Reading a nanobody interface through its mutants

The target is an HTH tetR-type domain-containing protein from Rhizobium.

Target sequence: MWLGKGRTRGFDRDVALEVAMQLFWRRGFVGTSVSDLCTAMGITSPSMYAAFGNKEALYQASLEHFSETRGLPIWLKVMEAKTARETVETLLNCTVNAYTDHNQPLGCMSTLAIVTQDESPKLAELVKAGRESTYQMLSEKFQAAVDSGEFRPDTDVASLARVYLTMLQGISIQARDGAPRDALLAMVTAMMAGWNAITQQGD

Starting nanobody, numbered sequentially along the chain: QVQLVESGGALVQPGGSLRLSCAASGFSVRTAYVRWYRQAPGKEREWVAGMFGGLGLISYEDSVKGRFTISRDDARNTVYLQMNSLKPEDTAVYYCNVLYFGEYWGQGTQVTVSS

This is the structural model for those sequences.
């Protein structure tokens, strides 16, 4: 028996967390009640509080779990890319494929996470920081492209990072609304065809 | 260019503590995926801990969980490995590594746990 060691929990924390994460991913922080969470996870309210703390803590744990299980595989592939062009192409294509997968909620949980200061000051700051972190990673890659000579020295790195962050975020919104994968992949192809014009790199 | 310089390796007794530092340049430790590896004599290099600041993720190899803590100082652009409850099997050269649009390694720092 998988639970043959006696003093184990009556439930698998990682399985429960995955269930909670998917519920929050679909409904958001405010739209998901503690009762809904406990029912979906198949545990009692006291068990949920003992394992995860409160609803705010469970939402934060859900965002971390999302980053580990859905974000990290994408970013590991992206971080293998050596050029800015390859980085952006990989990121956009991987994002389309991952967030049009109908075996899970559509769109990126982290991108689509909207929590107001009135709802939770802590979570509002956390979700904002998550989106800002993507901007910083793109900005740093584009600065490295300037330093290496891939981009011209006068390239507006900050504006380019905003351009591609905007495209990335727009993909999640359209995916959530049901845009087909092929339509979004075609959009990525179109955007990459414009790489030299958008980044202002001539030949 | 990306550079990593480890420091803090020493000889310590079993049960002791040690803090390793990885001073970084050419990228920000705030957003990068910075990792600690170790290599014992005659063994393959093995992953110990990782911090992917861009995703807010920290992870540890099972044998060091609860004993080792990875952290960072953004102002000094430095990543740390706090090693507590050290055991003889923790004896190794410890390497800082970054995955940041390519993979880069530091020179390593020797940790020896011996009574």
């Amino acid at each position: 028996m998988w639970l043959g060691k006696g003093r184990t929990r009556g439930f698998d924390r990682d399985v429960a967390l995955e269930v909670a994460m998917q519920l929050f991913w679909r409904r958001g922080f405010v739209g998901t009640s503690v009762s809904d969470l406990c029912t979906a996870m198949g545990i009692t309210s006291p068990s949920m509080y003992a394992a995860f703390g409160n609803k705010e803590a469970l939402y934060q744990a859900s965002l971390e779990h999302f980053s580990e299980t859905r974000g990290l595989p994408i970013w590991l592939k992206v971080m293998e890319a050596k050029t800015a062009r390859e980085t952006v192409e990989t990121l956009l294509n991987c994002t389309v494929n991952a967030y049009t997968d109908h075996n899970q909620p559509l769109g990126c949980m982290s991108t689509l996470a909207i929590v107001t200061q009135d709802e939770s000051p802590k979570l509002a700051e956390l979700v904002k920081a998550g989106r800002e972190s993507t901007y910083q990673m793109l900005s740093e890659k584009f600065q490295a492209a300037v330093d290496s000579g891939e981009f011209r020295p006068d390239t507006d790195v900050a504006s380019l990072a905003r351009v591609y962050l905007t495209m990335l975020q727009g993909i999640s919104i359209q995916a959530r609304d049901g845009a087909p994968r092929d339509a979004l992949l075609a959009m990525v192809t179109a955007m990459m065809a414009g790489w030299n014009a958008i980044t202002q790199q001539g030949d | 260019q990306v550079q990593l310089v480890e420091s803090g390796g020493a000889l310590v007794q079993p049960g002791g503590s040690l803090r390793l530092s990885c001073a970084a340049s050419g990228f920000s430790v705030r957003t990068a995926y910075v990792r600690w590896y170790r290599q014992a004599p005659g063994k393959e290099r093995e992953w110990v801990a990782g911090m992917f600041g861009g995703l807010g993720l920290i992870s540890y190899e099972d044998s060091v969980k609860g004993r080792f803590t990875i952290s960072r100082d953004d102002a000094r652009n430095t990543v740390y490995l706090q090693m507590n409850s050290l055991k003889p099997e923790d004896t190794a050269v410890y390497y800082c590594n970054v995955l940041y649009f390519g993979e880069y390694w530091g020179q390593g720092t020797q940790v020896t746990v011996s009574s």

All structures and binding effects here are a prediction model's informed guesses, not measurements.

Q: The starting nanobody is our template, meaning the best design so far. What do Y33N in CDR1 and F101I in CDR3 do to it?

A: They bring a large predicted loss, and the mutant cannot be placed reliably. In the template, Y33 touches target L76, while F101 lies against target M79, T87 and K141 and makes a backbone hydrogen bond with M79. Replacing two rings with smaller groups probably sacrifices nonpolar contact.

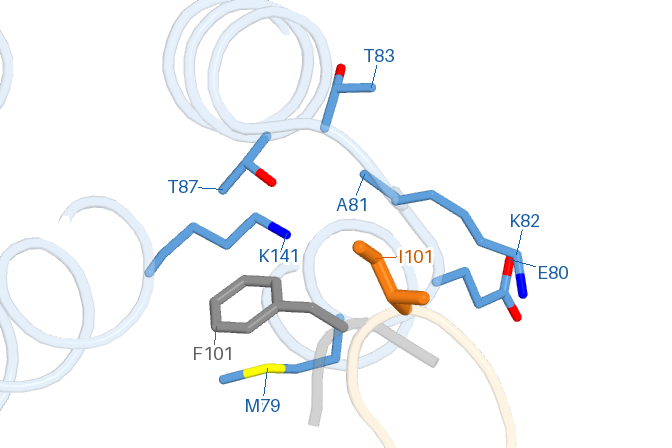
F101I laid onto the template's pose near target M79, T87 and K141, with the old side chain gray, the new one orange and target residues blue. Dashes in these pictures mark polar contacts in a single prediction; the text counts only contacts that most of the models share.

Q: How about T31D with L57S in CDR2?

A: This mutant is expected to be a much weaker binder, with no dependable pose. T31 touches target M137 and hydrogen-bonds to E140, which an aspartate might repel. Serine would also shrink L57's contact with target S67, E68 and L72.

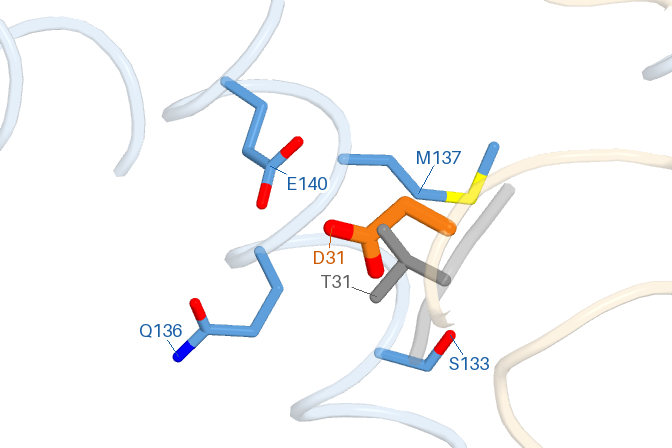
T31D near target Q136, M137 and E140.

Q: What follows from R30Y and Y33K?

A: The pair is predicted to be harmless, and the template stays. R30 only grazes the target, whereas Y30 meets target A129 and S133 and hydrogen-bonds to A129's backbone. K33 trades target L76 for W75. Losses elsewhere, including binder F52's contact with target M79, may offset the additions.

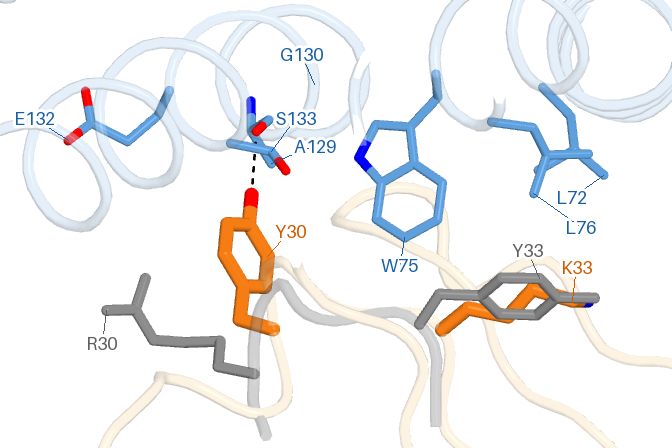
R30Y and Y33K near target W75, L76, A129 and S133.

Q: And T31S with F101L?

A: The modelled interface deteriorates sharply, leaving the pose uncertain. Both edits look conservative, but serine lacks a methyl group that may serve target M137, and leucine lacks the flat ring lying against target M79.

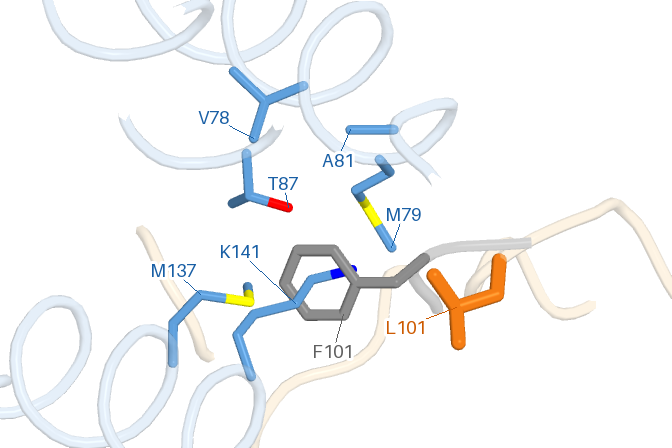
F101L near target M79, T87 and K141.

Q: What happens with L55R and Y100Q?

A: They are predicted to be very harmful, and no trustworthy complex emerges. L55 rests against target L72 and W75, a greasy patch that probably suits a charge poorly. Y100 merely brushes target M79, E140 and K141, though its replacement could also matter.

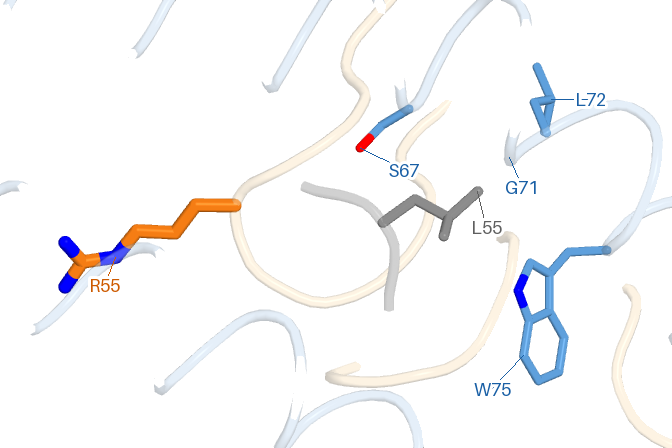
L55R laid onto the template's pose near target L72 and W75.

Q: How do F52L and L55Y fare?

A: The modelled interaction gets far weaker, without a clear binding position. F52 spans target L72, W75, M79 and M137, with L55 sharing the first two. Shrinking one side chain while enlarging the other may spoil their joint fit.

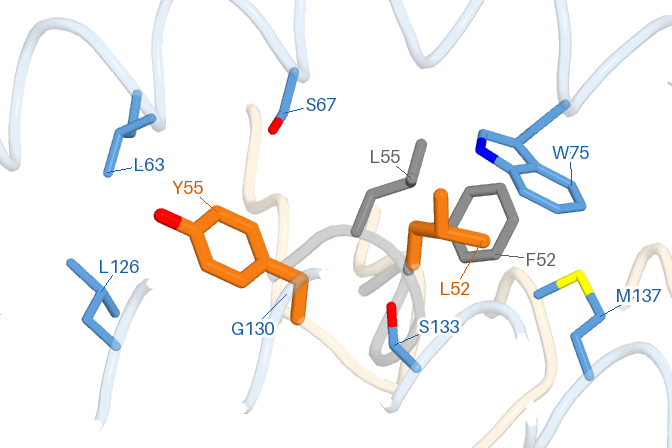
L55Y and F52L near target S67, W75 and M137.

Q: What about F52V with G102L?

A: The result is a large predicted loss and no settled pose. Valine probably cannot cover F52's patch. G102 makes a backbone hydrogen bond with target M79, and a side chain here could crowd that close approach.

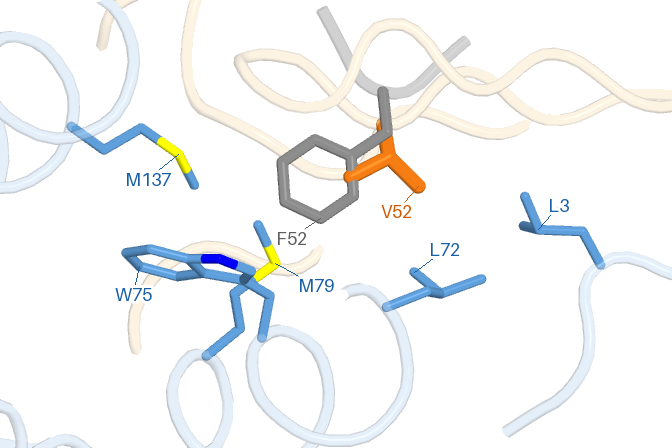
F52V near target L72, W75, M79 and M137.

Q: Where do S28T and Y33D lead?

A: A much weaker binder is expected, and its placement is unreliable. S28 scarcely reaches target E140, so the likelier cause is a short, charged aspartate replacing the ring beside target L76.

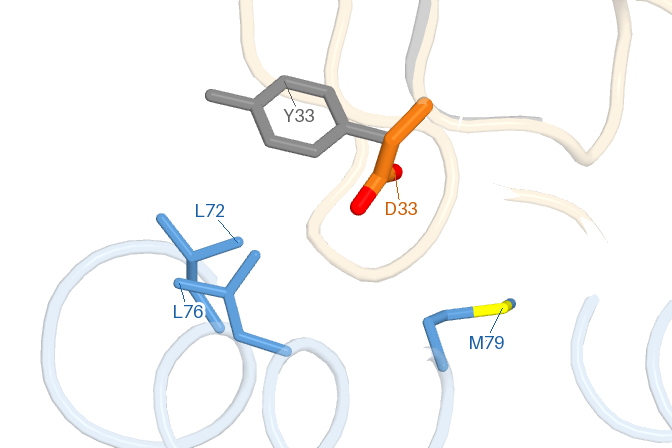
Y33D laid onto the template's pose near target L72, L76 and M79.

Q: What is the effect of L99Q and Y100P?

A: The modelled interface deteriorates badly, with no convincing pose. Glutamine puts a polar group where L99 meets target L76 and M79. Proline may also distort the loop just before binder F101 and G102, whose backbones bond to the target.

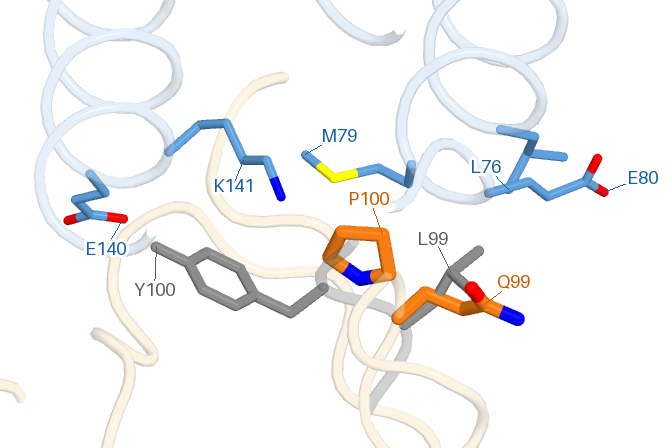
Y100P and L99Q laid onto the template's pose near target L76, M79 and E140.

Q: How does Y33F combine with G54I?

A: Predicted binding is essentially unchanged, so neither edit is kept. F33 still touches target L76, suggesting that this contact needs no hydroxyl. I54 gives up glycine's backbone hydrogen bond to target S133 and gains contact with W75 and M137, perhaps an even trade.

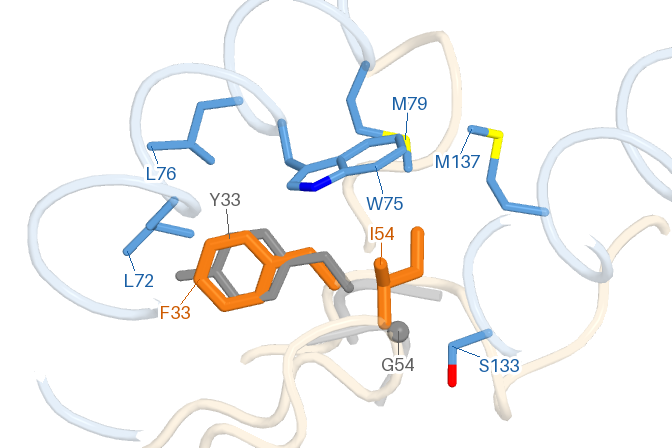
G54I and Y33F near target W75, L76, S133 and M137.

Q: And G54I with G56L?

A: This is a predicted gain, and the mutant becomes the template. I54 contacts target W75, S133 and M137. L56 reaches target L126 and G130, where glycine made no lasting contact, and binder L55 gains a backbone hydrogen bond to target S67. Since G54I with Y33F made little difference, the added nonpolar surface at 56 plausibly matters, although G56L is never tested alone.

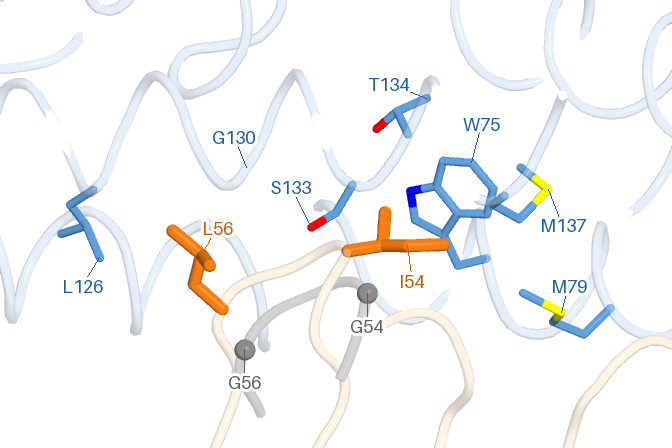
G54I and G56L near target W75, L126, G130 and M137.

Q: What do A32G and Y100W do?

A: The modelled interaction gets stronger, and both edits enter the template. Y100, which by now hydrogen-bonds to target E140, gives way to a broader ring lying against E140 and K141, possibly along their carbon stems. Binder R30 gains a hydrogen bond to target Q136. Position 32 makes no sustained contact either way, so contacts cannot explain its share.

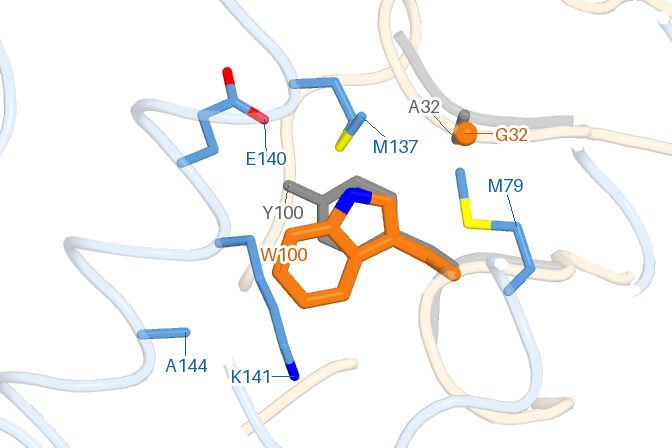
Y100W and A32G near target E140 and K141.

Q: What comes of G53V and L56I?

A: They are predicted to be helpful and are carried into the template. G53 only skims target S133, while V53 sits against A129 and S133. I56 keeps target L126 and exchanges G130 for V127, and binder I54 adds target T134. A snugger fit along this helix may outweigh the loss of R30's hydrogen bond.

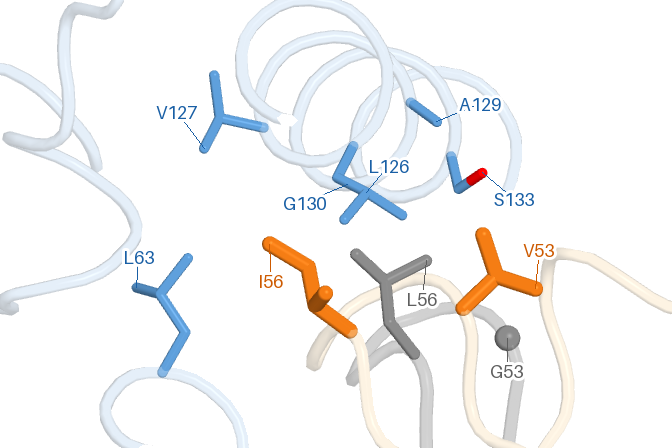
L56I and G53V near target L126, V127, A129 and S133.

Q: How does the template respond to W100A and F101L?

A: The predicted loss is large. A100 no longer lies against target E140. F101 contacts target V78, M79, T87, M137 and K141, but L101 just grazes M79 and K141 and loses the backbone hydrogen bond. Binder S28's bonds to target E140 also disappear. Removing both rings seems to loosen this side of the interface.

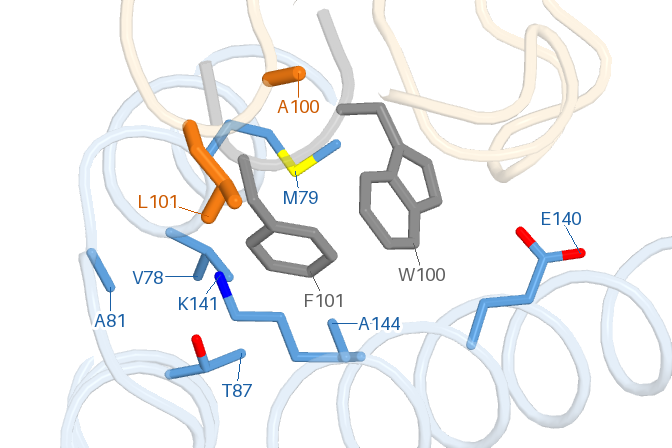
F101L and W100A near target M79, T87, E140 and K141.

Q: And to L99T with F101L?

A: The mutant is expected to be a far weaker binder. T99 retains target M79 and adds E80. L101 keeps the backbone bond, but its contacts shrink to target K82 and K141, and binder V53 loses target A129 and S133. The backbone bond alone appears insufficient to preserve the fit.

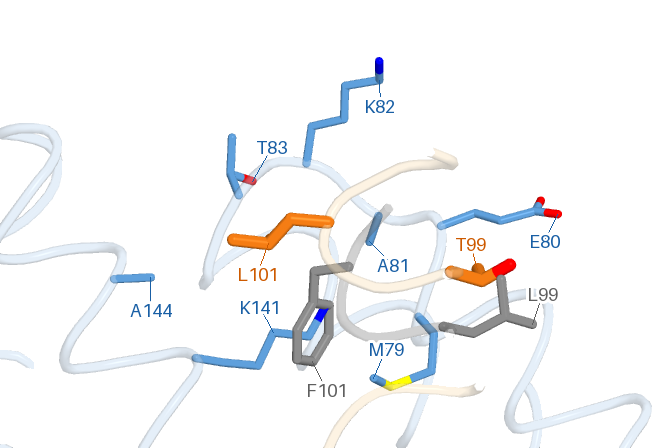
F101L and L99T near target M79, E80, K82 and K141.

Q: What about L55R with I56H?

A: The modelled interface deteriorates greatly. R55 still touches target L72 and W75, but loses G71 and bonds to S67 through its side chain instead of its backbone. H56 leaves target L126 and V127 for E64, and binder V53 loses target A129. The polar pair may pull CDR2 out of its nonpolar seat.

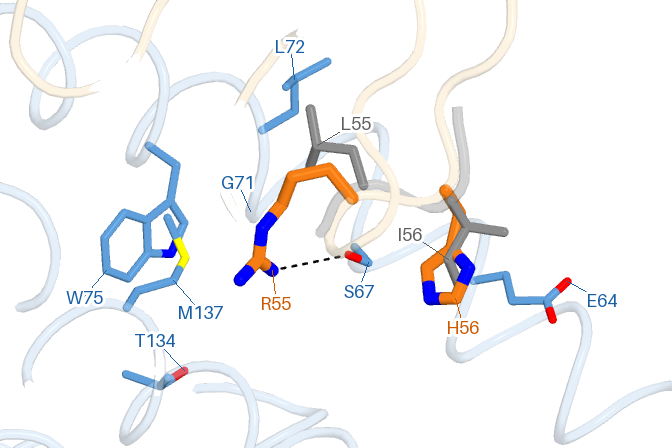
L55R and I56H near target E64, S67, L72 and W75, with the old binder laid onto the new pose.

Q: What results from R30S and L55I?

A: The modelled interaction holds steady, and the template stays. Position 30 has little target contact with either residue. I55 loses target G71 but preserves L72, W75 and the backbone bond to S67, suggesting that a similarly sized aliphatic residue can do leucine's job.

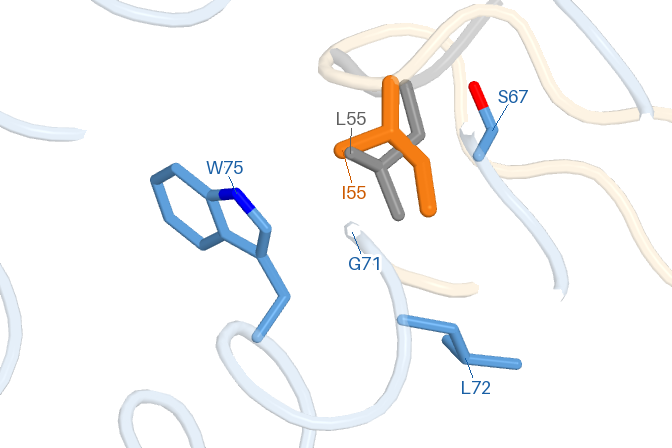
L55I near target S67, G71, L72 and W75.

The best design overall carries A32G, G53V, G54I, G56I and Y100W. Its interface is confidently modelled, and it is expected to be a much stronger binder than the starting nanobody.

Final sequence: QVQLVESGGALVQPGGSLRLSCAASGFSVRTGYVRWYRQAPGKEREWVAGMFVILILISYEDSVKGRFTISRDDARNTVYLQMNSLKPEDTAVYYCNVLWFGEYWGQGTQVTVSS

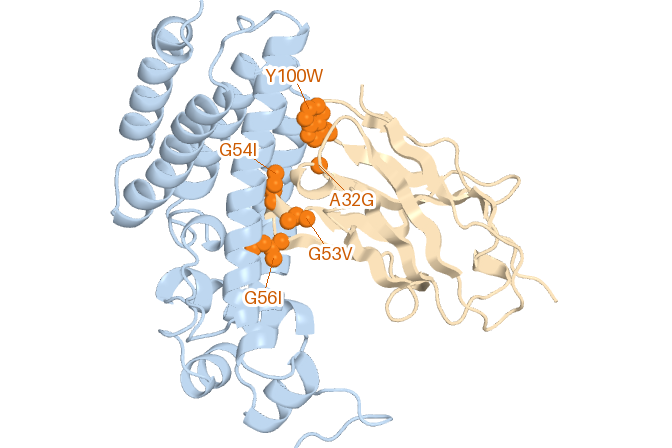
The final complex, with the target pale blue, the binder pale orange and side chains that differ from the start as orange spheres.

What does this target want? Every mutant carries two edits, so individual preferences are inferences, but the predictions favor broad nonpolar coverage of its helices. In CDR2, that means phenylalanine at 52 against target W75 and M79, followed by branched aliphatic residues: V53 at target A129 and S133, I54 at W75 and M137, leucine or isoleucine at 55 beside L72, and I56 at L126 and V127.

In CDR3, they favor L99, W100 and F101 around target M79, E140 and K141, with the backbones of binder F101 and G102 bonded to M79. In CDR1, S28 and T31 supply hydrogen bonds to target E140. Binder position 30 looks permissive, and 33 appears to accept a ring or a long lysine.

The predictions argue against shrinking the rings at binder positions 52 and 101, placing short polar residues at 33, putting an acid at 31, or introducing polar side chains at 55, 56 and 99.